User: The target is a NUDIX domain-containing protein from Planctomycetota: MTFPDERLELPAAYRFCPQCGHPNPQPGQSPLKCQACGFAVFFGPVAAVGGLIENHRGEILVVRRARDPGKGKWGLPGGFVDPYESAEQALAREVREETGLEITDVRFLVTFPNRYVYAGVAAPVLDLFFQCRPMGDADIRLETRELERYAWCVPDAKLLANMAFDSNRRAIELWKHGPLSRDPESCRE

The starting nanobody, numbered sequentially, is: DVQLVESGGGLVQAGGSLRLSCAASGFTFSDYVMYWGRQAPGKGREWVSGISANGDIAAYASSVKGRFTISRDNAKNTLYLQMNNLKPEDTALYYCARLDIHPKFPVLLDYWGQGTQVTVSS

In silico complex, binder last:
């Protein structure tokens, strides 16, 4: 048994009805409607969040991924929105889980589309980005199964070129050119 | 190892009946959607009937609806196809298949047995 090629878009990966096994004569249609048993699948983008967590030095927290997709590449702390939570709740939860930080002053910044490959299938994602600040002087405690490193920095061109997701790079670019002042580009742990 | 072993085929006159069985082993049978397919000589594979993992939803190709009944016994790891009012057009190699539908992953492949021959004479 194998998973589809990672170039396979999510609706096209549904070659069979997940309820009765009837072949899908037109893979890639959204929604999927099974002609045999009436089961329906709606393929919306999955919502995800990312935090631009800025300290008093004007640096943001970036994290390096320990697993695919994007193993060894940088990103913003965050993750998928769980059922029945708001984007803000998801951000606080993911940041706490990944870094041990509590956040405050959460403000919406921007959304960007993203393409996330999981088990060989590409899924559309809507990334929602927020500016926020860490609460207090808490030390970073990484969740090492997901993240291998972190840094506080004003990301330079080299770090931005090594981002796992283009949406994260674009969100950082917006943050860099906003009204907030910027220190010289540097990273420290 | 995953095994699907079909039985119950044979030669039958038009209008007759047969009951096919598919014995499953090597996996948790009750977790999987199962289906029967068939392949007539010189033709592609045709989906005949499918059934949900717990057996509460069944579906049929229009060519067999009202004549064939799919069922499963999850305690015995066995899938069945009751075929009534058989027609010469039903002549085919019949195989059962496990549809690899996992709650976490898209459906990617099916796995099928070697099949059992059904021949319907006019």
């Amino acid at each position: 048994m194998t998973f589809p090629d990672e170039r396979l878009e999510l609706p096209a990966a549904y070659r069979f009805c997940p309820q009765c096994g009837h072949p899908n004569p037109q893979p890639g249609q959204s929604p999927l409607k099974c002609q045999a048993c009436g089961f329906a699948v709606f393929f919306g983008p999955v919502a995800a969040v990312g935090g631009l967590i800025e300290n008093h030095r004007g640096e943001i927290l970036v994290v390096r991924r320990a697993r695919d997709p994007g193993k060894g590449k940088w990103g913003l702390p965050g993750g998928f929105v769980d059922p029945y939570e708001s984007a803000e709740q998801a951000l606080a939860r993911e940041v706490r889980e990944e870094t041990g930080l509590e956040i405050t002053d959460v403000r919406f910044l921007v959304t960007f589309p993203n393409r996330y490959v999981y088990a060989g299938v590409a899924a559309p994602v809507l990334d929602l980005f927020f500016q926020c600040r860490p609460m207090g002087d808490a030390d970073i405690r990484l969740e090492t199964r997901e993240l291998e490193r972190y840094a506080w920095c004003v990301p330079d061109a080299k770090l931005l070129a090594n981002m796992a997701f283009d949406s994260n790079r674009r969100a950082i670019e917006l943050w860099k050119h906003g009204p907030l002042s910027r220190d010289p580009e540097s990273c420290r742990e | 190892d995953v095994q699907l072993v079909e039985s119950g085929g044979g030669l039958v006159q038009a209008g007759g009946s047969l009951r096919l069985s598919c014995a499953a082993s090597g996996f948790t049978f009750s977790d999987y959607v199962m289906y029967w397919g068939r392949q007539a000589p010189g033709k592609g594979r045709e989906w005949v009937s499918g059934i949900s993992a717990n057996g509460d939803i069944a579906a049929y190709a229009s060519s067999v609806k009202g004549r064939f009944t799919i069922s499963r016994d999850n305690a015995k790891n066995t899938l069945y196809l009751q075929m009534n009012n058989l027609k010469p057009e039903d002549t085919a190699l019949y195989y059962c298949a496990r549809l690899d539908i996992h709650p976490k992953f898209p459906v990617l492949l099916d796995y099928w047995g070697q099949g059992t021959q059904v021949t319907v004479s006019s």

All structures and binding effects discussed here are computed predictions, not measurements.

Determine whether binding rises after Phe105Leu in the binder's CDR3.

Reply: Yes, predicted binding rises sharply. The starting design has no reliable pose, whereas the mutant docks with Leu105 against the target's Phe80, Tyr116, Tyr118 and Ala123. This largely aromatic patch may accommodate a branched aliphatic side chain more easily than another ring. The mutant becomes the template for further replacements.

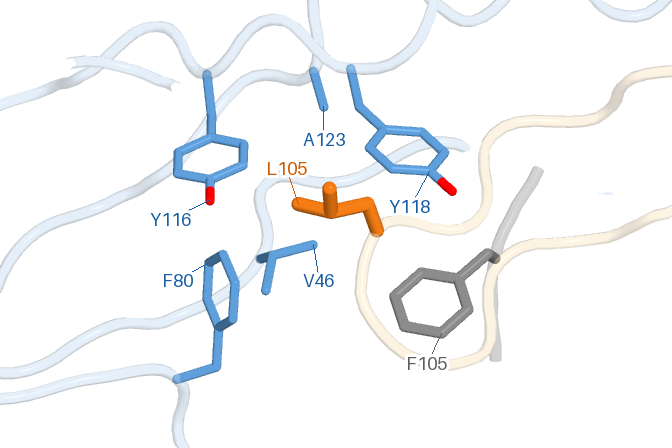
Phe105Leu, with the old binder overlaid on the new pose, shows the old side chain in gray, the new in orange, and target Val46, Phe80, Tyr116, Tyr118 and Ala123 in blue. Here and below, any dashes link polar atoms that lie close in one sampled model; some don't hold up in repeat predictions, and the text doesn't count them.

User: For Gly50Val in CDR2, indicate the direction of any change in binding.

Reply: Steeply downward, by prediction. Gly50 only grazes the target's Cys20, and with valine no dependable pose emerges. A branched side chain probably needs more room than this close approach allows.

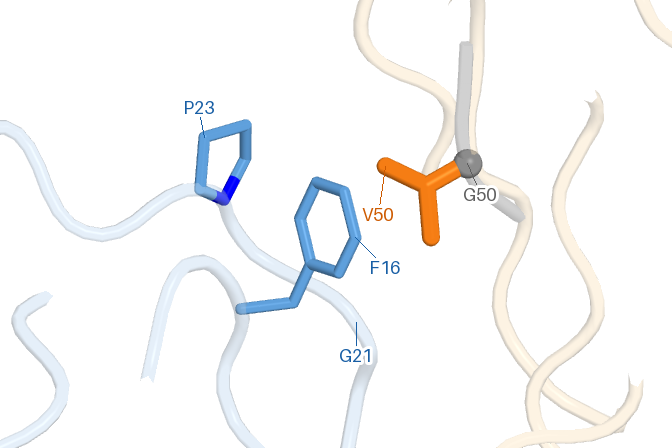
Gly50Val is shown near target Phe16, Gly21 and Pro23, with the old binder overlaid on the new pose.

User: Does Asp110Ala in CDR3 disrupt association with the target?

Reply: Yes, modelled association is severely disrupted. Asp110 forms a salt bridge with the target's Arg15. Alanine cannot, and the complex becomes uncertain, suggesting that the charge pair helps anchor the loop.

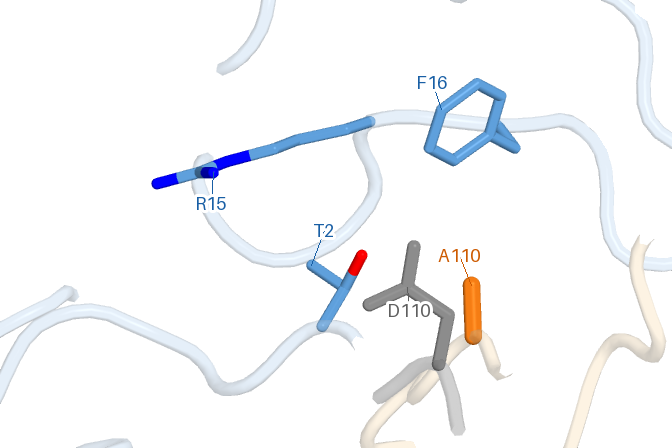
Asp110Ala is shown with target Thr2, Arg15 and Phe16.

User: Might Gly50Ala be expected to bind more poorly?

Reply: Yes, poorer binding is expected. Ala50 meets the target's Gly21, but binder Ile51 loses its backbone hydrogen bond to target Cys20, and binder Leu108 trades target Pro18 for Phe16. Together with the valine result, this suggests that even a methyl group crowds the site.

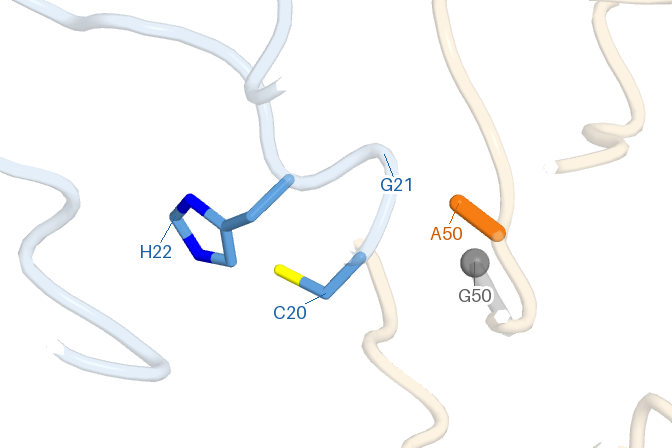
Gly50Ala appears beside target Cys20, Gly21 and His22.

User: Is Ile51Val in CDR2 likely to be harmful?

Reply: Yes, it is predicted to harm binding. Valine keeps the backbone hydrogen bond to target Cys20, but binder Ile57 loses contact with target Gln19. The longer isoleucine may help support the shape of CDR2.

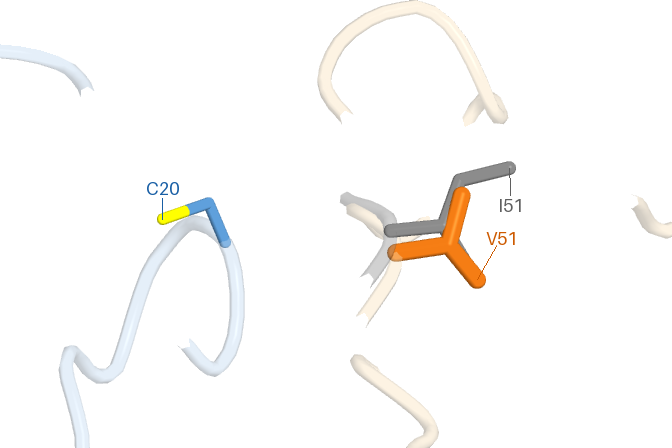
Ile51Val appears beside target Cys20.

User: Determine whether binding rises after Tyr35Val in CDR1.

Reply: No, computed binding stays about flat. Tyr35 rests on the target's Phe16, while valine meets its Gly21. Binder Leu105 and Asp110 gain contacts with target Val46 and Phe16, respectively, perhaps offsetting the lost ring. The template keeps tyrosine.

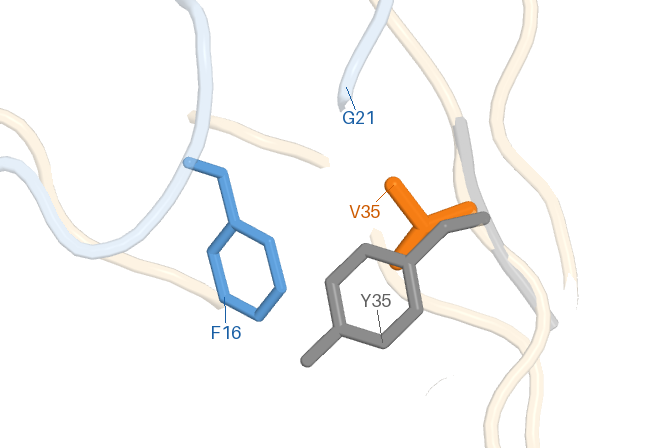
Tyr35Val is shown with target Phe16 and Gly21.

User: Which way, if any, does binding move with Leu99Met in CDR3?

Reply: Downward: predicted binding deteriorates greatly. Leu99 lies against the target's Phe16, and the mutant has no convincing pose. Both side chains are hydrophobic, so leucine's branched shape may be what matters.

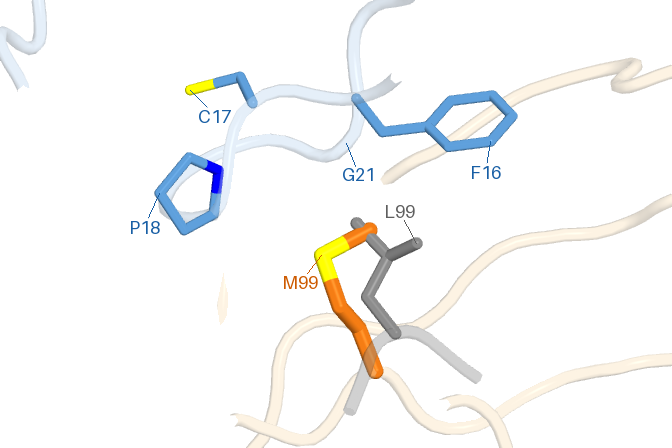
Leu99Met is shown with target Phe16, Cys17, Pro18 and Gly21.

User: Do Ala53Gly in CDR2 and Val107Trp in CDR3 together disrupt association?

Reply: Yes, severely, in the model. Ala53 just brushes the target's Gln19, while Val107 nestles among its Leu10, Tyr118 and Val121. The double mutant cannot be placed reliably. Tryptophan may overfill that hydrophobic site, or glycine may loosen CDR2, but their effects cannot be separated.

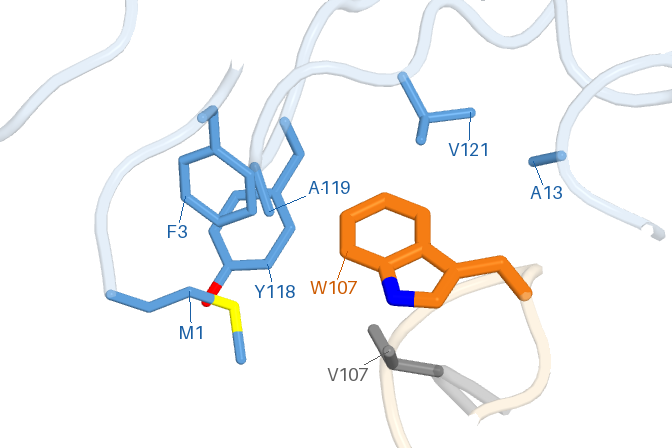
Val107Trp is shown near target Ala13, Tyr118, Ala119 and Val121, with the old binder overlaid on the new pose.

User: Might His102Thr in CDR3 bind more poorly?

Reply: Yes, weaker binding is expected. Both residues contact the target's Tyr118, though threonine offers no ring to lay against it. Binder Leu105 also gains target Val46 while binder Ile57 loses target Gln19, so the cause may be partly indirect.

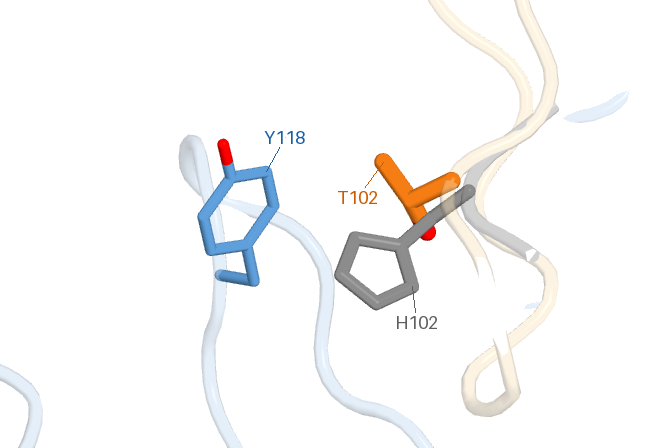
His102Thr appears beside target Tyr118.

User: Is Leu105Ser likely to hurt binding?

Reply: Yes, it is predicted to be harmful. Serine gives up leucine's contacts with the aromatic patch and only skims the target's Ala119 and Val121. The pose shifts: binder Tyr35 moves from target Phe16 to Gly21, binder Ala59 moves from target His22 to Cys20, and binder Trp47 gains target Ala36. The backbone hydrogen bond to target Cys20 disappears too. A small polar residue seems unable to hold the patch.

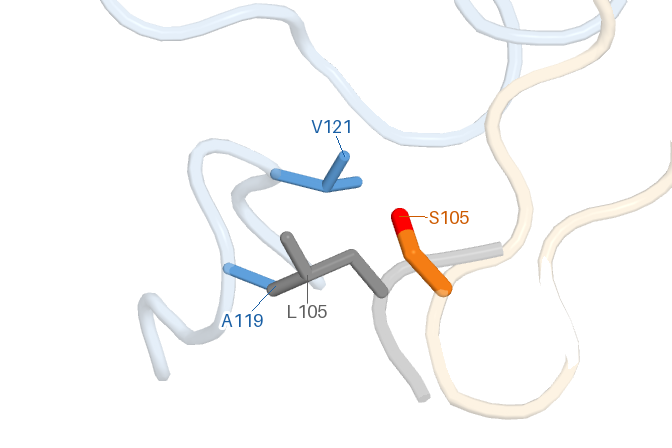
Leu105Ser is shown near target Ala119 and Val121, with the old binder overlaid on the new pose.

User: Determine whether binding rises after Val33Leu in CDR1.

Reply: No, predicted binding falls steeply. Val33 fits against the target's Gln19 and Cys20, and leucine leaves the docking uncertain. Its extra length may crowd this target loop.

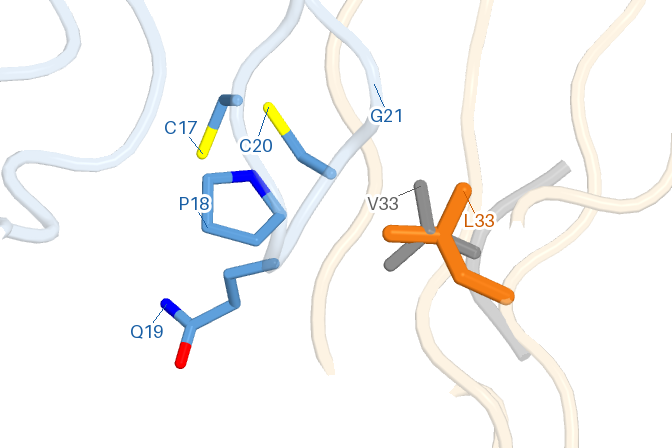
Val33Leu appears alongside target residues Cys17 through Gly21.

User: For His102Met, indicate the direction of any change.

Reply: Far downward, by prediction. Histidine contacts the target's Tyr118, whereas methionine yields no trustworthy pose. Since threonine also does worse, the compact polar ring may suit this position in a way that neither substitute does.

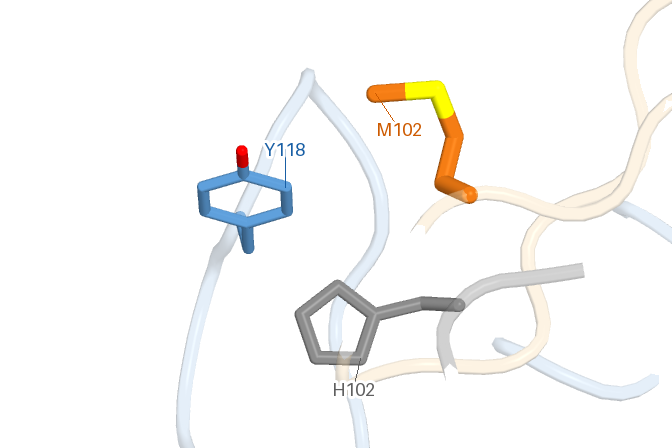
His102Met is shown with target Tyr118.

User: Does Leu108Val in CDR3 disrupt association?

Reply: Yes, computed association suffers badly. Leu108 bridges the target's Tyr14 and Pro18, and with valine no clear binding mode remains. The shorter side chain plausibly cannot reach both.

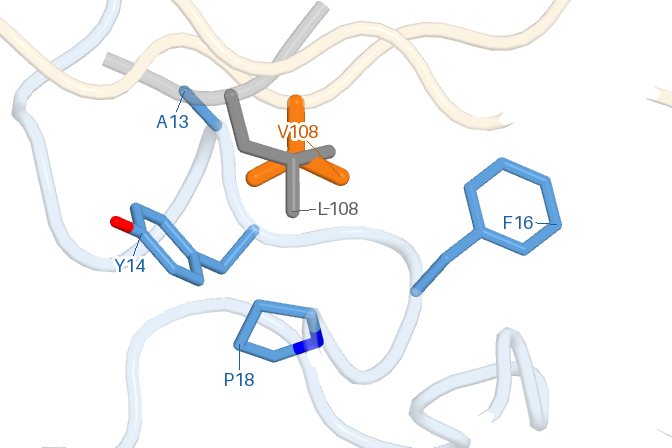
Leu108Val is shown with target Ala13, Tyr14, Phe16 and Pro18.

User: Might Ala59Gln in CDR2 be expected to bind more poorly?

Reply: No; it is expected to bind better. Alanine contacts only the target's His22, while glutamine also reaches its Cys20 and Ala36. The longer side chain seems to fill available space along these loops, with no new hydrogen bond predicted. This mutant becomes the template.

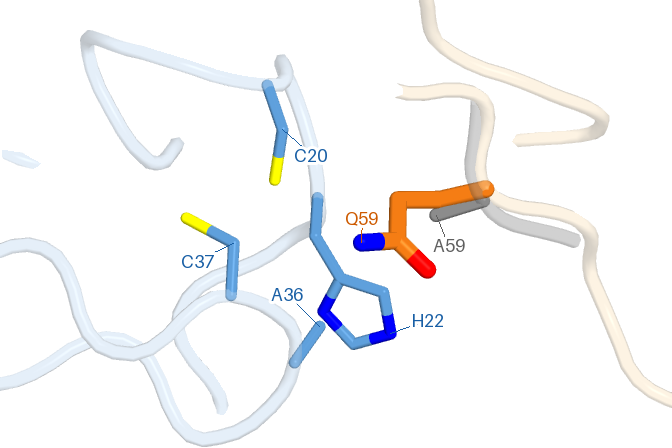
Ala59Gln appears among target Cys20, His22, Ala36 and Cys37.

User: Are Leu105Ile and Pro106Gly together in CDR3 likely to be harmful?

Reply: No, they are predicted to be beneficial. Ile105 keeps the target's Phe80, Tyr116, Tyr118 and Ala123, and Gly106 keeps the backbone hydrogen bond to its Tyr14, although both positions lose target Val46. Binder Lys104 also no longer sits near the like-charged target Arg93. A more flexible loop may ease that repulsion, but neither replacement can be credited alone. Both join the template.

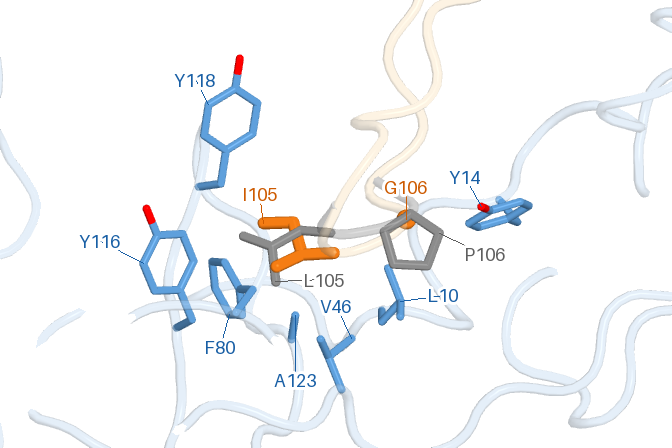
Leu105Ile and Pro106Gly are shown with target Tyr14, Val46, Phe80, Tyr116, Tyr118 and Ala123.

User: Determine whether binding rises after Leu108Gly.

Reply: No, modelled binding falls sharply. Glycine removes the side chain spanning the target's Tyr14 and Pro18, and the pose becomes unreliable. As with valine, this points to a need for leucine's reach.

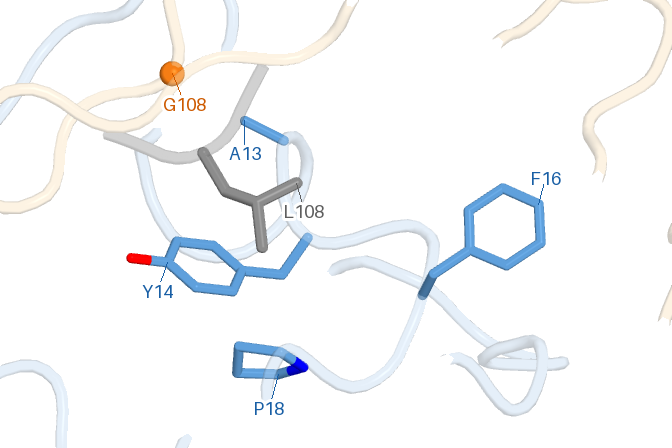
Leu108Gly appears near target Ala13, Tyr14, Phe16 and Pro18.

User: For Tyr35Ile combined with Ile101Tyr in CDR3, indicate the direction of any change.

Reply: Downward: predicted binding deteriorates. Ile35 keeps the target's Phe16 and adds its Gly21, but Tyr101 gives up isoleucine's contact with target Pro18 and scarcely reaches target Tyr14. Binder Asp110 and Trp112 gain target Phe16, while binder Trp47 loses target Gly21. The lost proline contact may matter, though the paired replacements leave that unresolved.

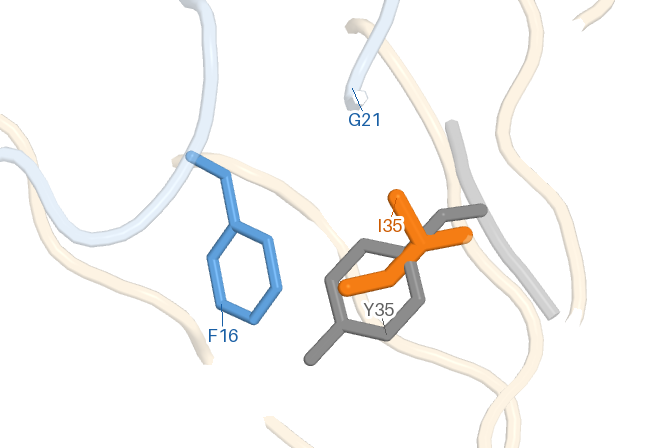
Tyr35Ile is shown with target Phe16 and Gly21.

User: Does Tyr35Trp disrupt association?

Reply: Yes, predicted association weakens. Tryptophan rests on the target's Phe16 as tyrosine does, but binder Leu108 loses target Pro18. The larger ring may disturb neighboring packing, so Tyr35 stays.

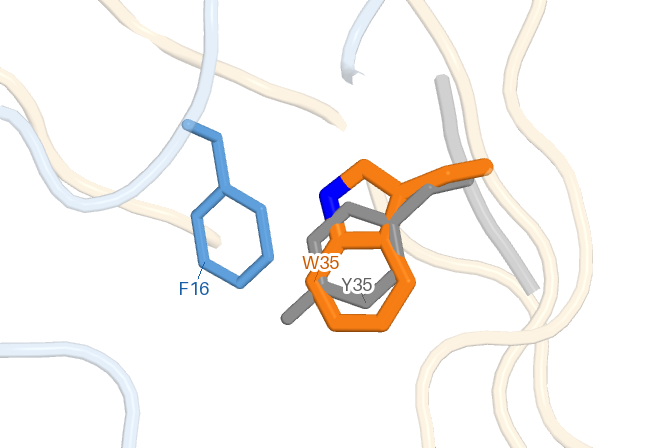
Tyr35Trp appears beside target Phe16.

User: Which design is best overall, and what does this target want from a binder?

Reply: The best carries Ala59Gln, Phe105Ile and Pro106Gly relative to the start, and is predicted to bind far better, with a confidently modelled interface: DVQLVESGGGLVQAGGSLRLSCAASGFTFSDYVMYWGRQAPGKGREWVSGISANGDIAQYASSVKGRFTISRDNAKNTLYLQMNNLKPEDTALYYCARLDIHPKIGVLLDYWGQGTQVTVSS

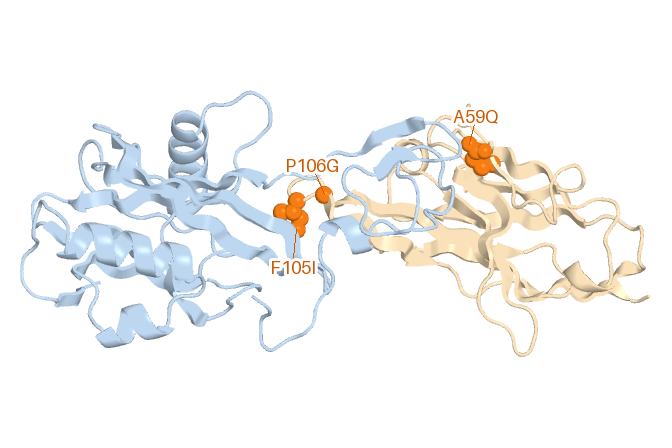
The whole final complex shows the target in pale blue, the binder in pale orange, and side chains that differ from the start as orange spheres.

The predictions favor a largely hydrophobic CDR3, with leucine or isoleucine at 105 on the target's aromatic strand patch, and His102 and Val107 against its Tyr118. Ile105 does best here paired with Gly106. Binder Leu99, Ile101 and Leu108 cover the target loop bearing Tyr14, Phe16 and Pro18, while binder Asp110 and Lys104 form salt bridges with target Arg15 and Asp82, respectively.

Around the target's Cys20, they favor a close fit from the binder: compact Val33, glycine at 50, Ile51 with its backbone hydrogen bond, and the longer glutamine at 59. Framework Trp47 and CDR2 Ile57 add packing, and position 35 accepts tyrosine or valine.

They disfavor added bulk at binder positions 33, 35 and 50, shorter side chains at 51 and 108, phenylalanine or serine at 105, methionine at 99 or 102, threonine at 102, and alanine in place of the acid at 110.